# Edits to a nanobody modelled against a RelE/ParE family toxin

Target, a bacterial type II toxin-antitoxin system toxin of the RelE/ParE family: MQIRWLPSAAEDLEGIHEYLSSNHPNYAARTIRAIYEAVQGLRRFPYRGRPTSEPGVRVMQLPRSPYLIFYRLHEGAIEVLYIRHGAQDNPL

Starting nanobody (VHH), the binder: QVQLVESGGGLVQAGGSLRLSCAASGSILYIPEMGWYRQAPGKERELVAAITGKSGTIYADSVKGRFTISRDNAKNTVYLQMNSLKPEDTAVYYCNFLVFARSRGVIVLEDYWGKGTPVTVSS

The two are predicted to dock like this:
Amino acid sequence: MQIRWLPSAAEDLEGIHEYLSSNHPNYAARTIRAIYEAVQGLRRFPYRGRPTSEPGVRVMQLPRSPYLIFYRLHEGAIEVLYIRHGAQDNPL
Amino acid sequence: QVQLVESGGGLVQAGGSLRLSCAASGSILYIPEMGWYRQAPGKERELVAAITGKSGTIYADSVKGRFTISRDNAKNTVYLQMNSLKPEDTAVYYCNFLVFARSRGVIVLEDYWGKGTPVTVSS
């Protein structure tokens, strides 16, 4: 099963990476790897994320991290839609 | 479509220095992380050093103070300056890039690995 990143999701990861690299460099490296590995794990467990109010969209939280990864299953692929910080109200 | 090309390995006496290089080519959008791993015979591959973003570096304890990782973003290249080399540093060194790449019209985030460059440190 292929994993595709929407441009918005790639930009979100880049922004998270730049912020953390400036403020918490050791945590930056671990966080980027954790996000990558969690997304790769969806190949084995595509329904691991919880359903959201948006039809077809699921959300997965990383262990020991405030980041939420929003994705969908679309045409036999996993599409990463966006990444949000878990402290956001109404993360639409 | 992303290819990694390593160079700079070889045979060196203990206490000597080597500089490894690894360059990425292909349809690259962004490289969040570049790093070096090594594998000695009969051992598992281990992280040596990684560089994330603009300034974030991590080193294995065994190489701190002796090795320096750096990157040249314009060339998509990572370097490993290895000083005060010890026989225990003998291994095949692999570069590893985590890359956002365009592949067949879509964006993918993938690990890419070099083929490895052997480093031998003689006593």

The site spans a target strand carrying R4 and W5, a helix bearing A10, L13, E14, H17 and E18, and a further helical stretch from P25 to Y36. The binder's CDR1 and CDR2 meet the region around target H17 and A29, while CDR3 pairs with the backbone of W5 and reaches R33 and Y36. Residues are numbered sequentially along each chain, not by an antibody scheme.

All structures and binding outcomes here are computational predictions, and none has been measured. Each trial modifies the best design so far and is compared with it.

## Trial 1: Y30F/L109Y

In CDR1, Y30 lies against target E14 and H17 and hydrogen-bonds to H17. In CDR3, L109 rests on target W5 and Y36. Y30F/L109Y is expected to reduce affinity greatly and is discarded. No reliable binding arrangement emerges, so the missing hydroxyl at 30 and the added bulk at 109 cannot be judged separately.

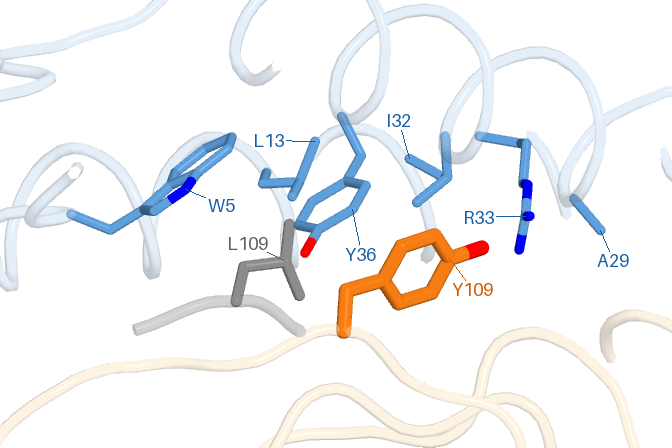
L109Y near target W5, L13, I32 and Y36, with the old side chain gray, the new one orange and target residues blue. These views use one predicted model apiece and draw its polar contacts as dashes; the text counts only contacts that most of the models share.

## Trial 2: T52V

T52 in CDR2 touches target A29, and valine replaces its hydroxyl with a methyl group. This edit is expected to enhance affinity and is carried forward. V52 contacts target H17 as well as A29, and binder P32 gains contact with target I32, although the backbone hydrogen bond from binder G53 to H17 is lost. A nonpolar group of similar size probably suits the surface around A29 better.

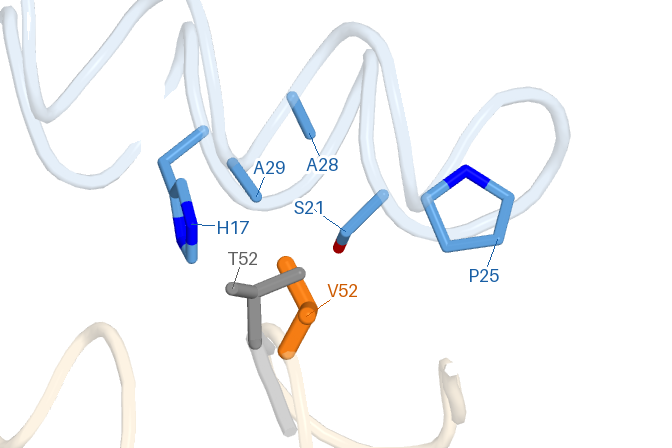
T52V with target H17, S21, P25 and A29.

## Trial 3: I58F/L109Y

I58 in CDR2 sits against target P25 and N26, and L109 against target W5 and Y36. Making both aromatic brings a large expected reduction in affinity, and the pair is dropped. The model again finds no dependable placement. L109Y is shared with trial 1, which makes it a suspect, but neither trial isolates it.

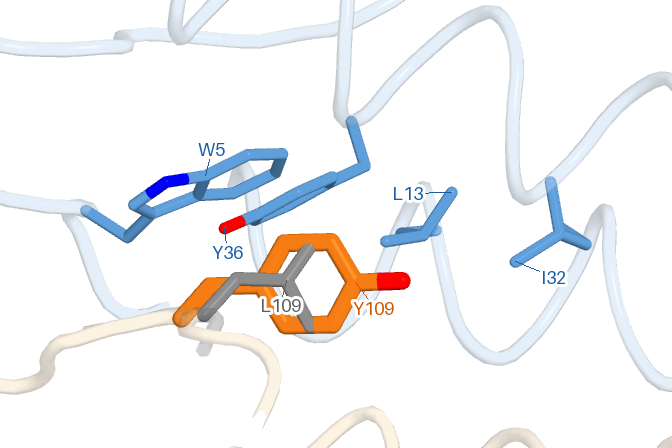
L109Y with target W5, L13, I32 and Y36.

## Trial 4: Y30K/I107L

Y30 now touches target E14 and E18 and hydrogen-bonds to H17 and E18. I107 in CDR3 forms a backbone hydrogen bond with target W5 and contacts W5 and P7. Affinity is expected to fall sharply with Y30K/I107L, so neither edit is retained. K30 forms a salt bridge with E14 but lacks the tyrosine's hydrogen bonds, while L107 keeps the backbone bond and loses P7. Either loss could contribute.

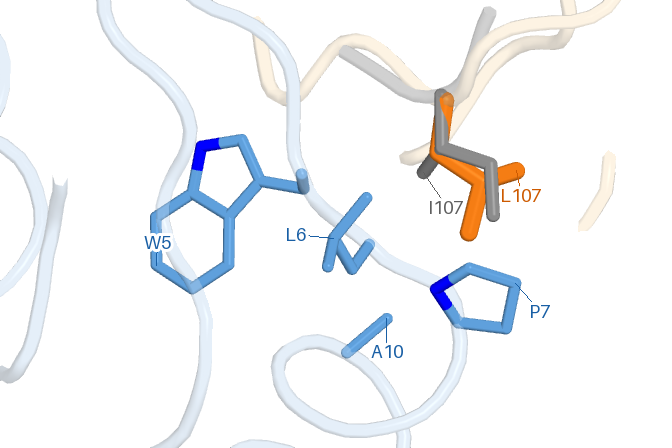
I107L with target W5, P7 and A10.

## Trial 5: I107Y/D111W

I107 covers target W5 and P7. D111, later in CDR3, forms a salt bridge with target R33 and both touches and hydrogen-bonds to Y36. The substitutions are expected to reduce affinity substantially and are set aside. Y107 extends to target A10, but W111 lies against R33 and Y36 without the former polar bonds, and binder N96 loses its hydrogen bond to R33. Disturbed bonding around the arginine may outweigh the added aromatic surface.

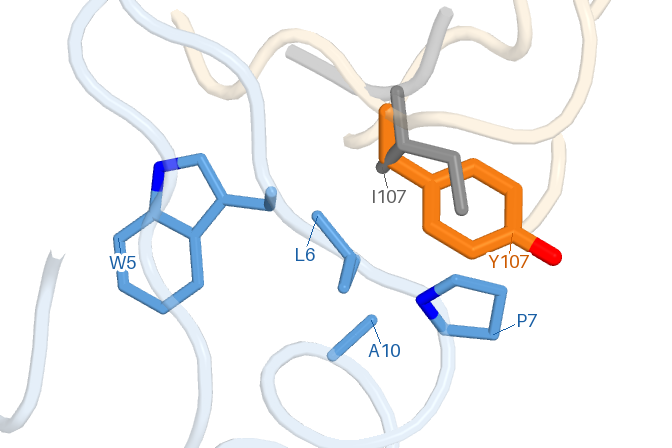
I107Y with target W5, P7 and A10.

## Trial 6: V52Y

V52 contacts target H17 and A29. With tyrosine here, expected affinity is much lower, and valine stays. Y52 reaches target P25 and A28 and hydrogen-bonds to the backbone of P25 and N26. However, binder P32 loses target H17 and I32, and binder Y30 loses its bond to E18. The large ring seems to gain its contacts at the expense of CDR1.

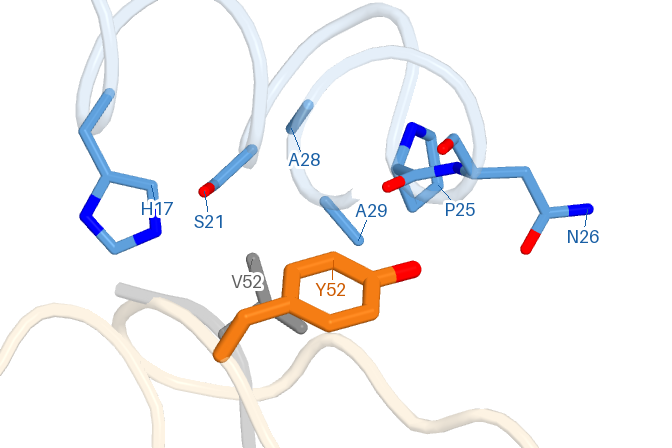
V52Y with target H17, P25, N26, A28 and A29.

## Trial 7: G53L/V106L

G53 in CDR2 only grazes target H17, E18 and S21, while V106 in CDR3 rests against target R4. Placing leucine at both is expected to reduce affinity severely, and the variant is abandoned. Its placement is too uncertain to assign contacts. Crowding at the former glycine is plausible, though V106L could also be responsible.

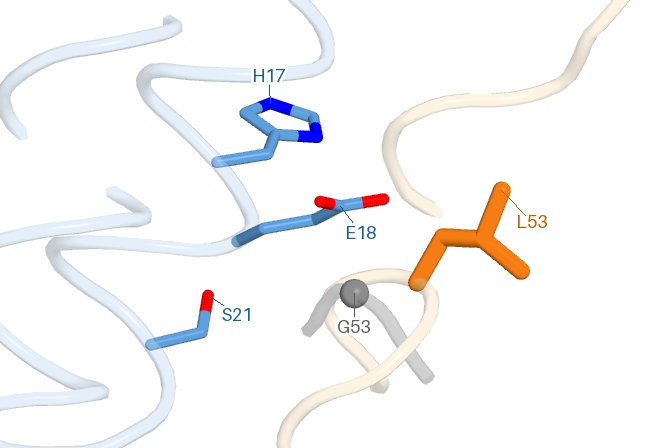
G53L with target H17, E18 and S21.

## Trial 8: G53N

Here G53, with its slight contact with target H17, E18 and S21, is changed alone. Asparagine is expected to reduce affinity and is not adopted. N53 touches H17 and hydrogen-bonds to S21, and binder K54 gains a salt bridge with E18. Yet binder P32 loses target H17 and I32, and Y30 its bond to E18, suggesting that a side chain here unsettles CDR1.

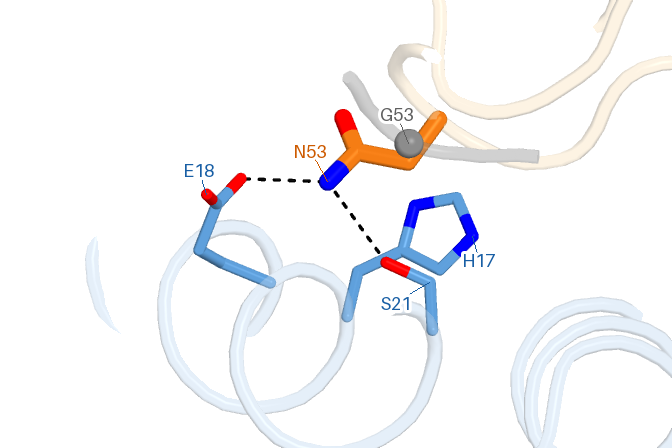
G53N with target H17, E18 and S21.

## Trial 9: G53Q

Glutamine, one methylene longer than asparagine, replaces the same glycine beside target H17, E18 and S21. A large drop in affinity is expected, so G53 remains. Q53 touches H17 without bonding to S21, and CDR1 loses interactions with target E18, A29 and I32. The space near this helix appears better suited to having no side chain.

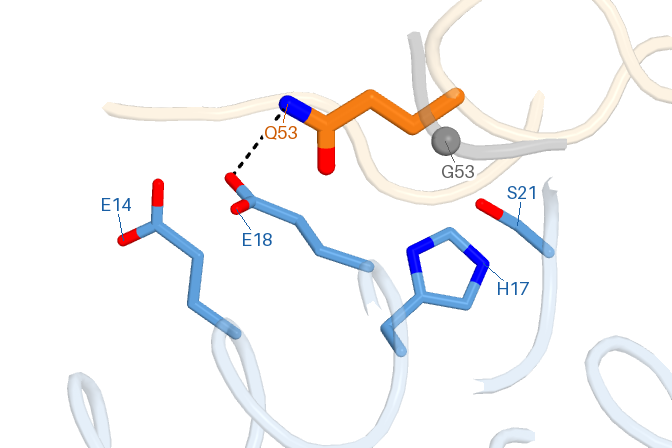
G53Q with target E14, H17, E18 and S21.

## Trial 10: P32L/D111N

Binder P32 in CDR1 contacts target H17 and I32, while D111 pairs with target R33 and bonds to Y36. P32L/D111N is expected to enhance affinity and becomes the best design so far. L32 keeps both contacts and adds a backbone hydrogen bond to H17, as does binder G53, though V52 loses H17 and A29. N111 hydrogen-bonds to R33 and still touches Y36. Replacing the rigid proline may let the loops settle around H17, but the edits are not separated here.

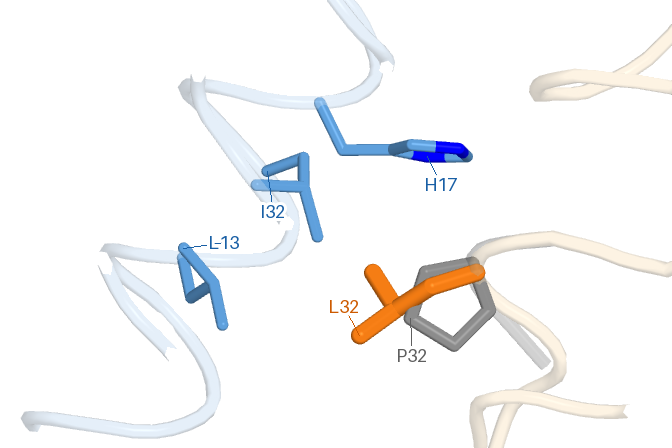
P32L with target L13, H17 and I32.

## Trial 11: G53H/L109Y

G53 now bonds through its backbone to target H17, and L109 still lies on target W5 and Y36. The expected effect of G53H/L109Y is reduced affinity, and it goes no further. H53 touches H17 and E18 but loses the backbone bond. Y109 adds target L13 and I35 and hydrogen-bonds to the backbone of target I32. Tyrosine can thus be accommodated in this model, and losing G53 may be the cost, consistent with trials 8 and 9.

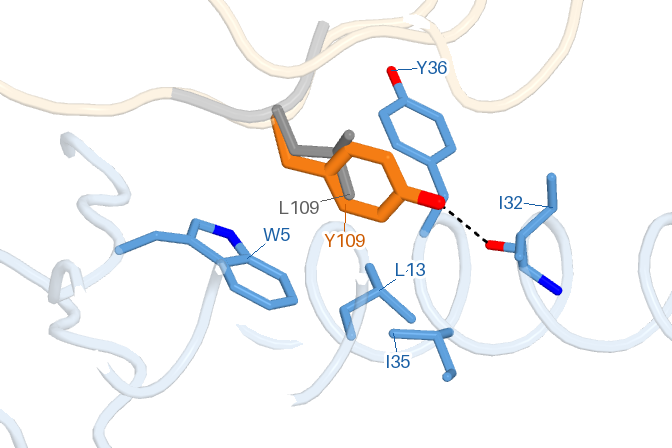
L109Y with target W5, L13, I32, I35 and Y36.

## Trial 12: F100M/I107L

In CDR3, F100 spans target W5, A10, L13 and E14, while I107 contacts W5, P7 and A10. Expected affinity is essentially unchanged by F100M/I107L, and the best design so far stands. M100 keeps W5 and A10, and L107 keeps W5 and its backbone bond. Binder Y30 and L32 pick up target A10 and L13, respectively, perhaps compensating for the narrower coverage.

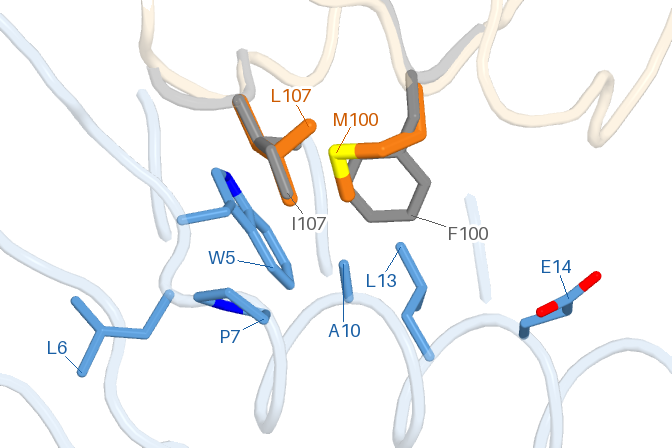
I107L and F100M with target W5, P7, A10, L13 and E14.

## Trial 13: E33V/N111D

Binder E33 in CDR1 touches target A29 and forms a salt bridge with target R33, to which N111 hydrogen-bonds. These edits are expected to leave affinity about the same and are not kept. V33 makes only marginal contact with A29 and R33, while D111 restores its own salt bridge to R33. Moving the negative charge may amount to an even exchange.

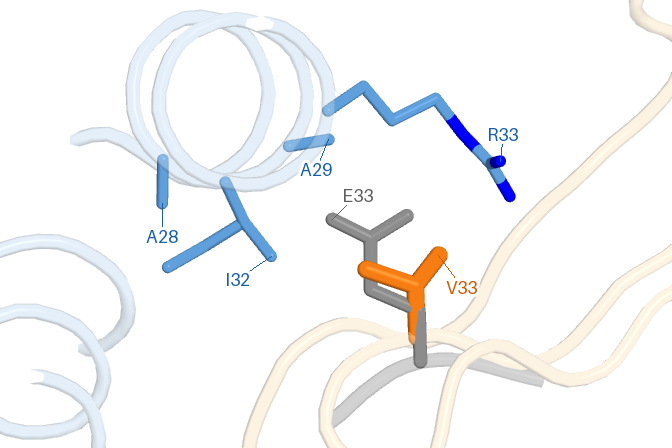
Binder E33V with target A29, I32 and R33.

## Trial 14: Y30K/E33I

Y30 touches target E14 and hydrogen-bonds to H17 and E18, while binder E33 meets target A29 and R33. Enhanced affinity is expected from Y30K/E33I, and both edits are carried forward. K30 retains contact with E14 only. Binder I33 lies against target A29, I32 and R33, and V52 regains A29, although N111 loses its bond to R33. Better nonpolar contact may outweigh the lost salt bridge, but neither edit is tested alone.

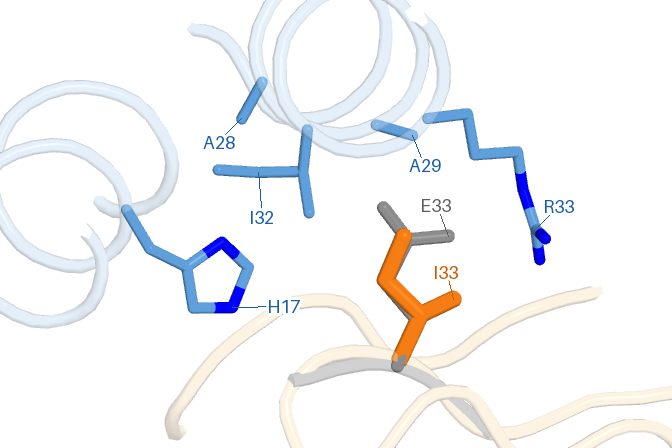
Binder E33I with target A29, I32 and R33.

## Trial 15: L109W

L109 contacts target W5 and Y36. Tryptophan at this position is expected to reduce affinity markedly, and leucine is retained. The binder adopts a different pose, with W109 touching target W5 and A10 and bonding backbone to backbone with W5. The double ring is probably too bulky for the original arrangement.

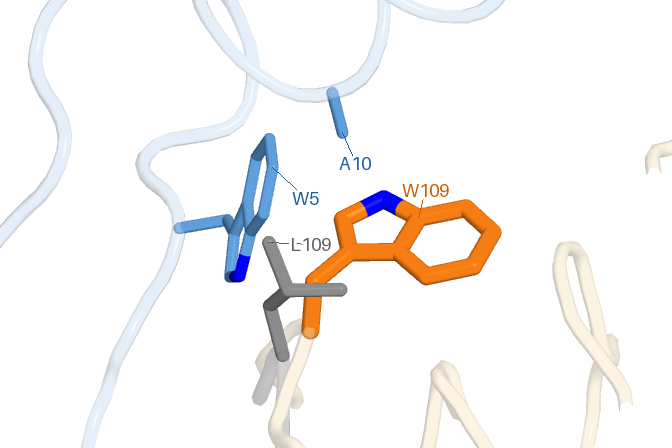
L109W with target W5 and A10, the old binder laid onto the new pose.

## Trial 16: L109F

Phenylalanine replaces the same leucine against target W5 and Y36. No appreciable change in affinity is expected, and L109 stays. F109 preserves both contacts and adds target L13. A single ring apparently fits, without a clear benefit from the extra contact.

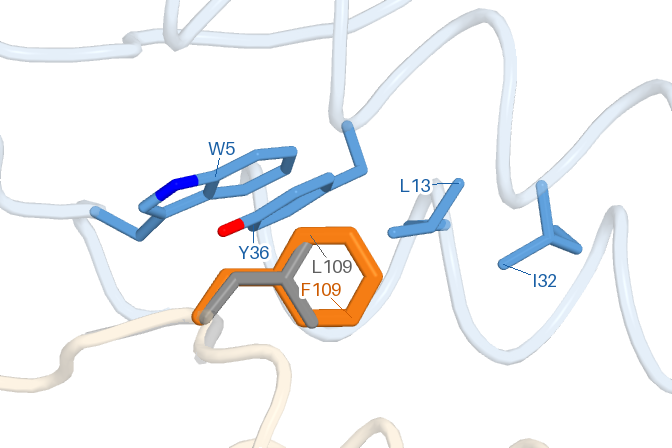
L109F with target W5, L13, I32 and Y36.

## Trial 17: T57I/N111T

T57 in CDR2 just brushes target P25, and N111 rests on target Y36. The pair is expected to have little effect on affinity and is not taken up. I57 remains peripheral and T111 still touches Y36, which probably explains the similar outcome.

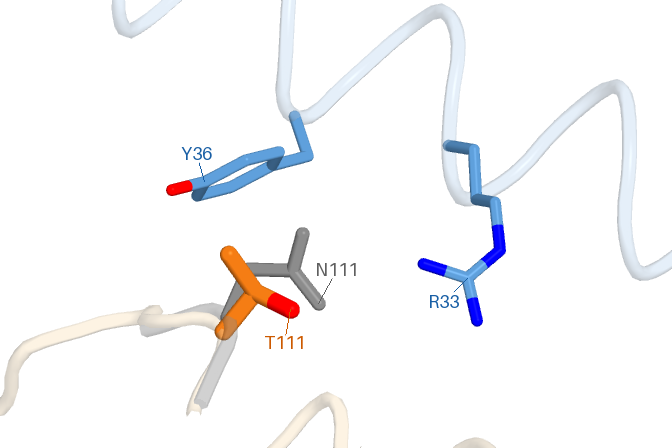
N111T with target R33 and Y36.

## The Y30K/P32L/E33I/T52V/D111N design

The best design overall comes from trial 14: QVQLVESGGGLVQAGGSLRLSCAASGSILKILIMGWYRQAPGKERELVAAIVGKSGTIYADSVKGRFTISRDNAKNTVYLQMNSLKPEDTAVYYCNFLVFARSRGVIVLENYWGKGTPVTVSS

It combines the edits of trials 2, 10 and 14, has a confidently predicted interface, and is expected to bind far more strongly than the starting nanobody.

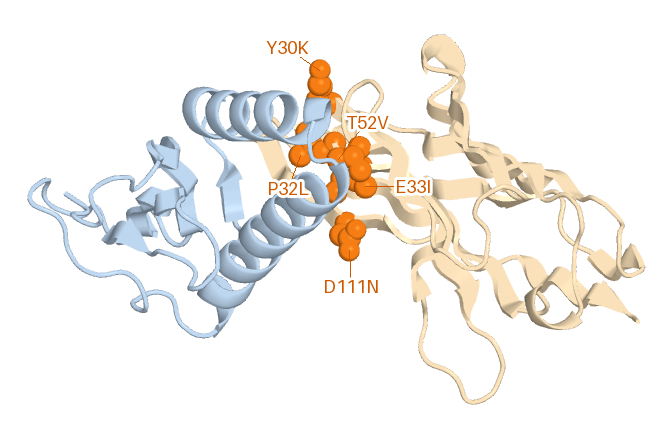
The whole final complex, with the target pale blue, the binder pale orange and side chains that differ from the start as orange spheres.

## What the predictions favor against this target

Around target H17, A29 and I32, the predictions favor moderately sized nonpolar side chains: valine at binder 52 and, with credit shared with their partner edits, leucine at 32 and isoleucine at 33. The backbones of binder L32 and G53 hydrogen-bond to H17. Nearby, binder K30 touches target E14 and K54 pairs with E18.

CDR3 covers target W5, A10, L13 and Y36 with hydrophobic residues at 98, 100, 107 and 109, and position 107 bonds to the W5 backbone. Leucine and phenylalanine serve about equally at 109. Target R33 needs no salt bridge in the final model, where binder Y37 and N96 hydrogen-bond to it and position 111 accepts a small polar residue.

The predictions argue against replacing G53, against tyrosine at 52 and against tryptophan at 109. Tyrosine at 109 and tryptophan at 111 appear only in unfavorable pairs and remain suspect. Added contacts from a larger side chain tend not to help when neighboring loops lose theirs.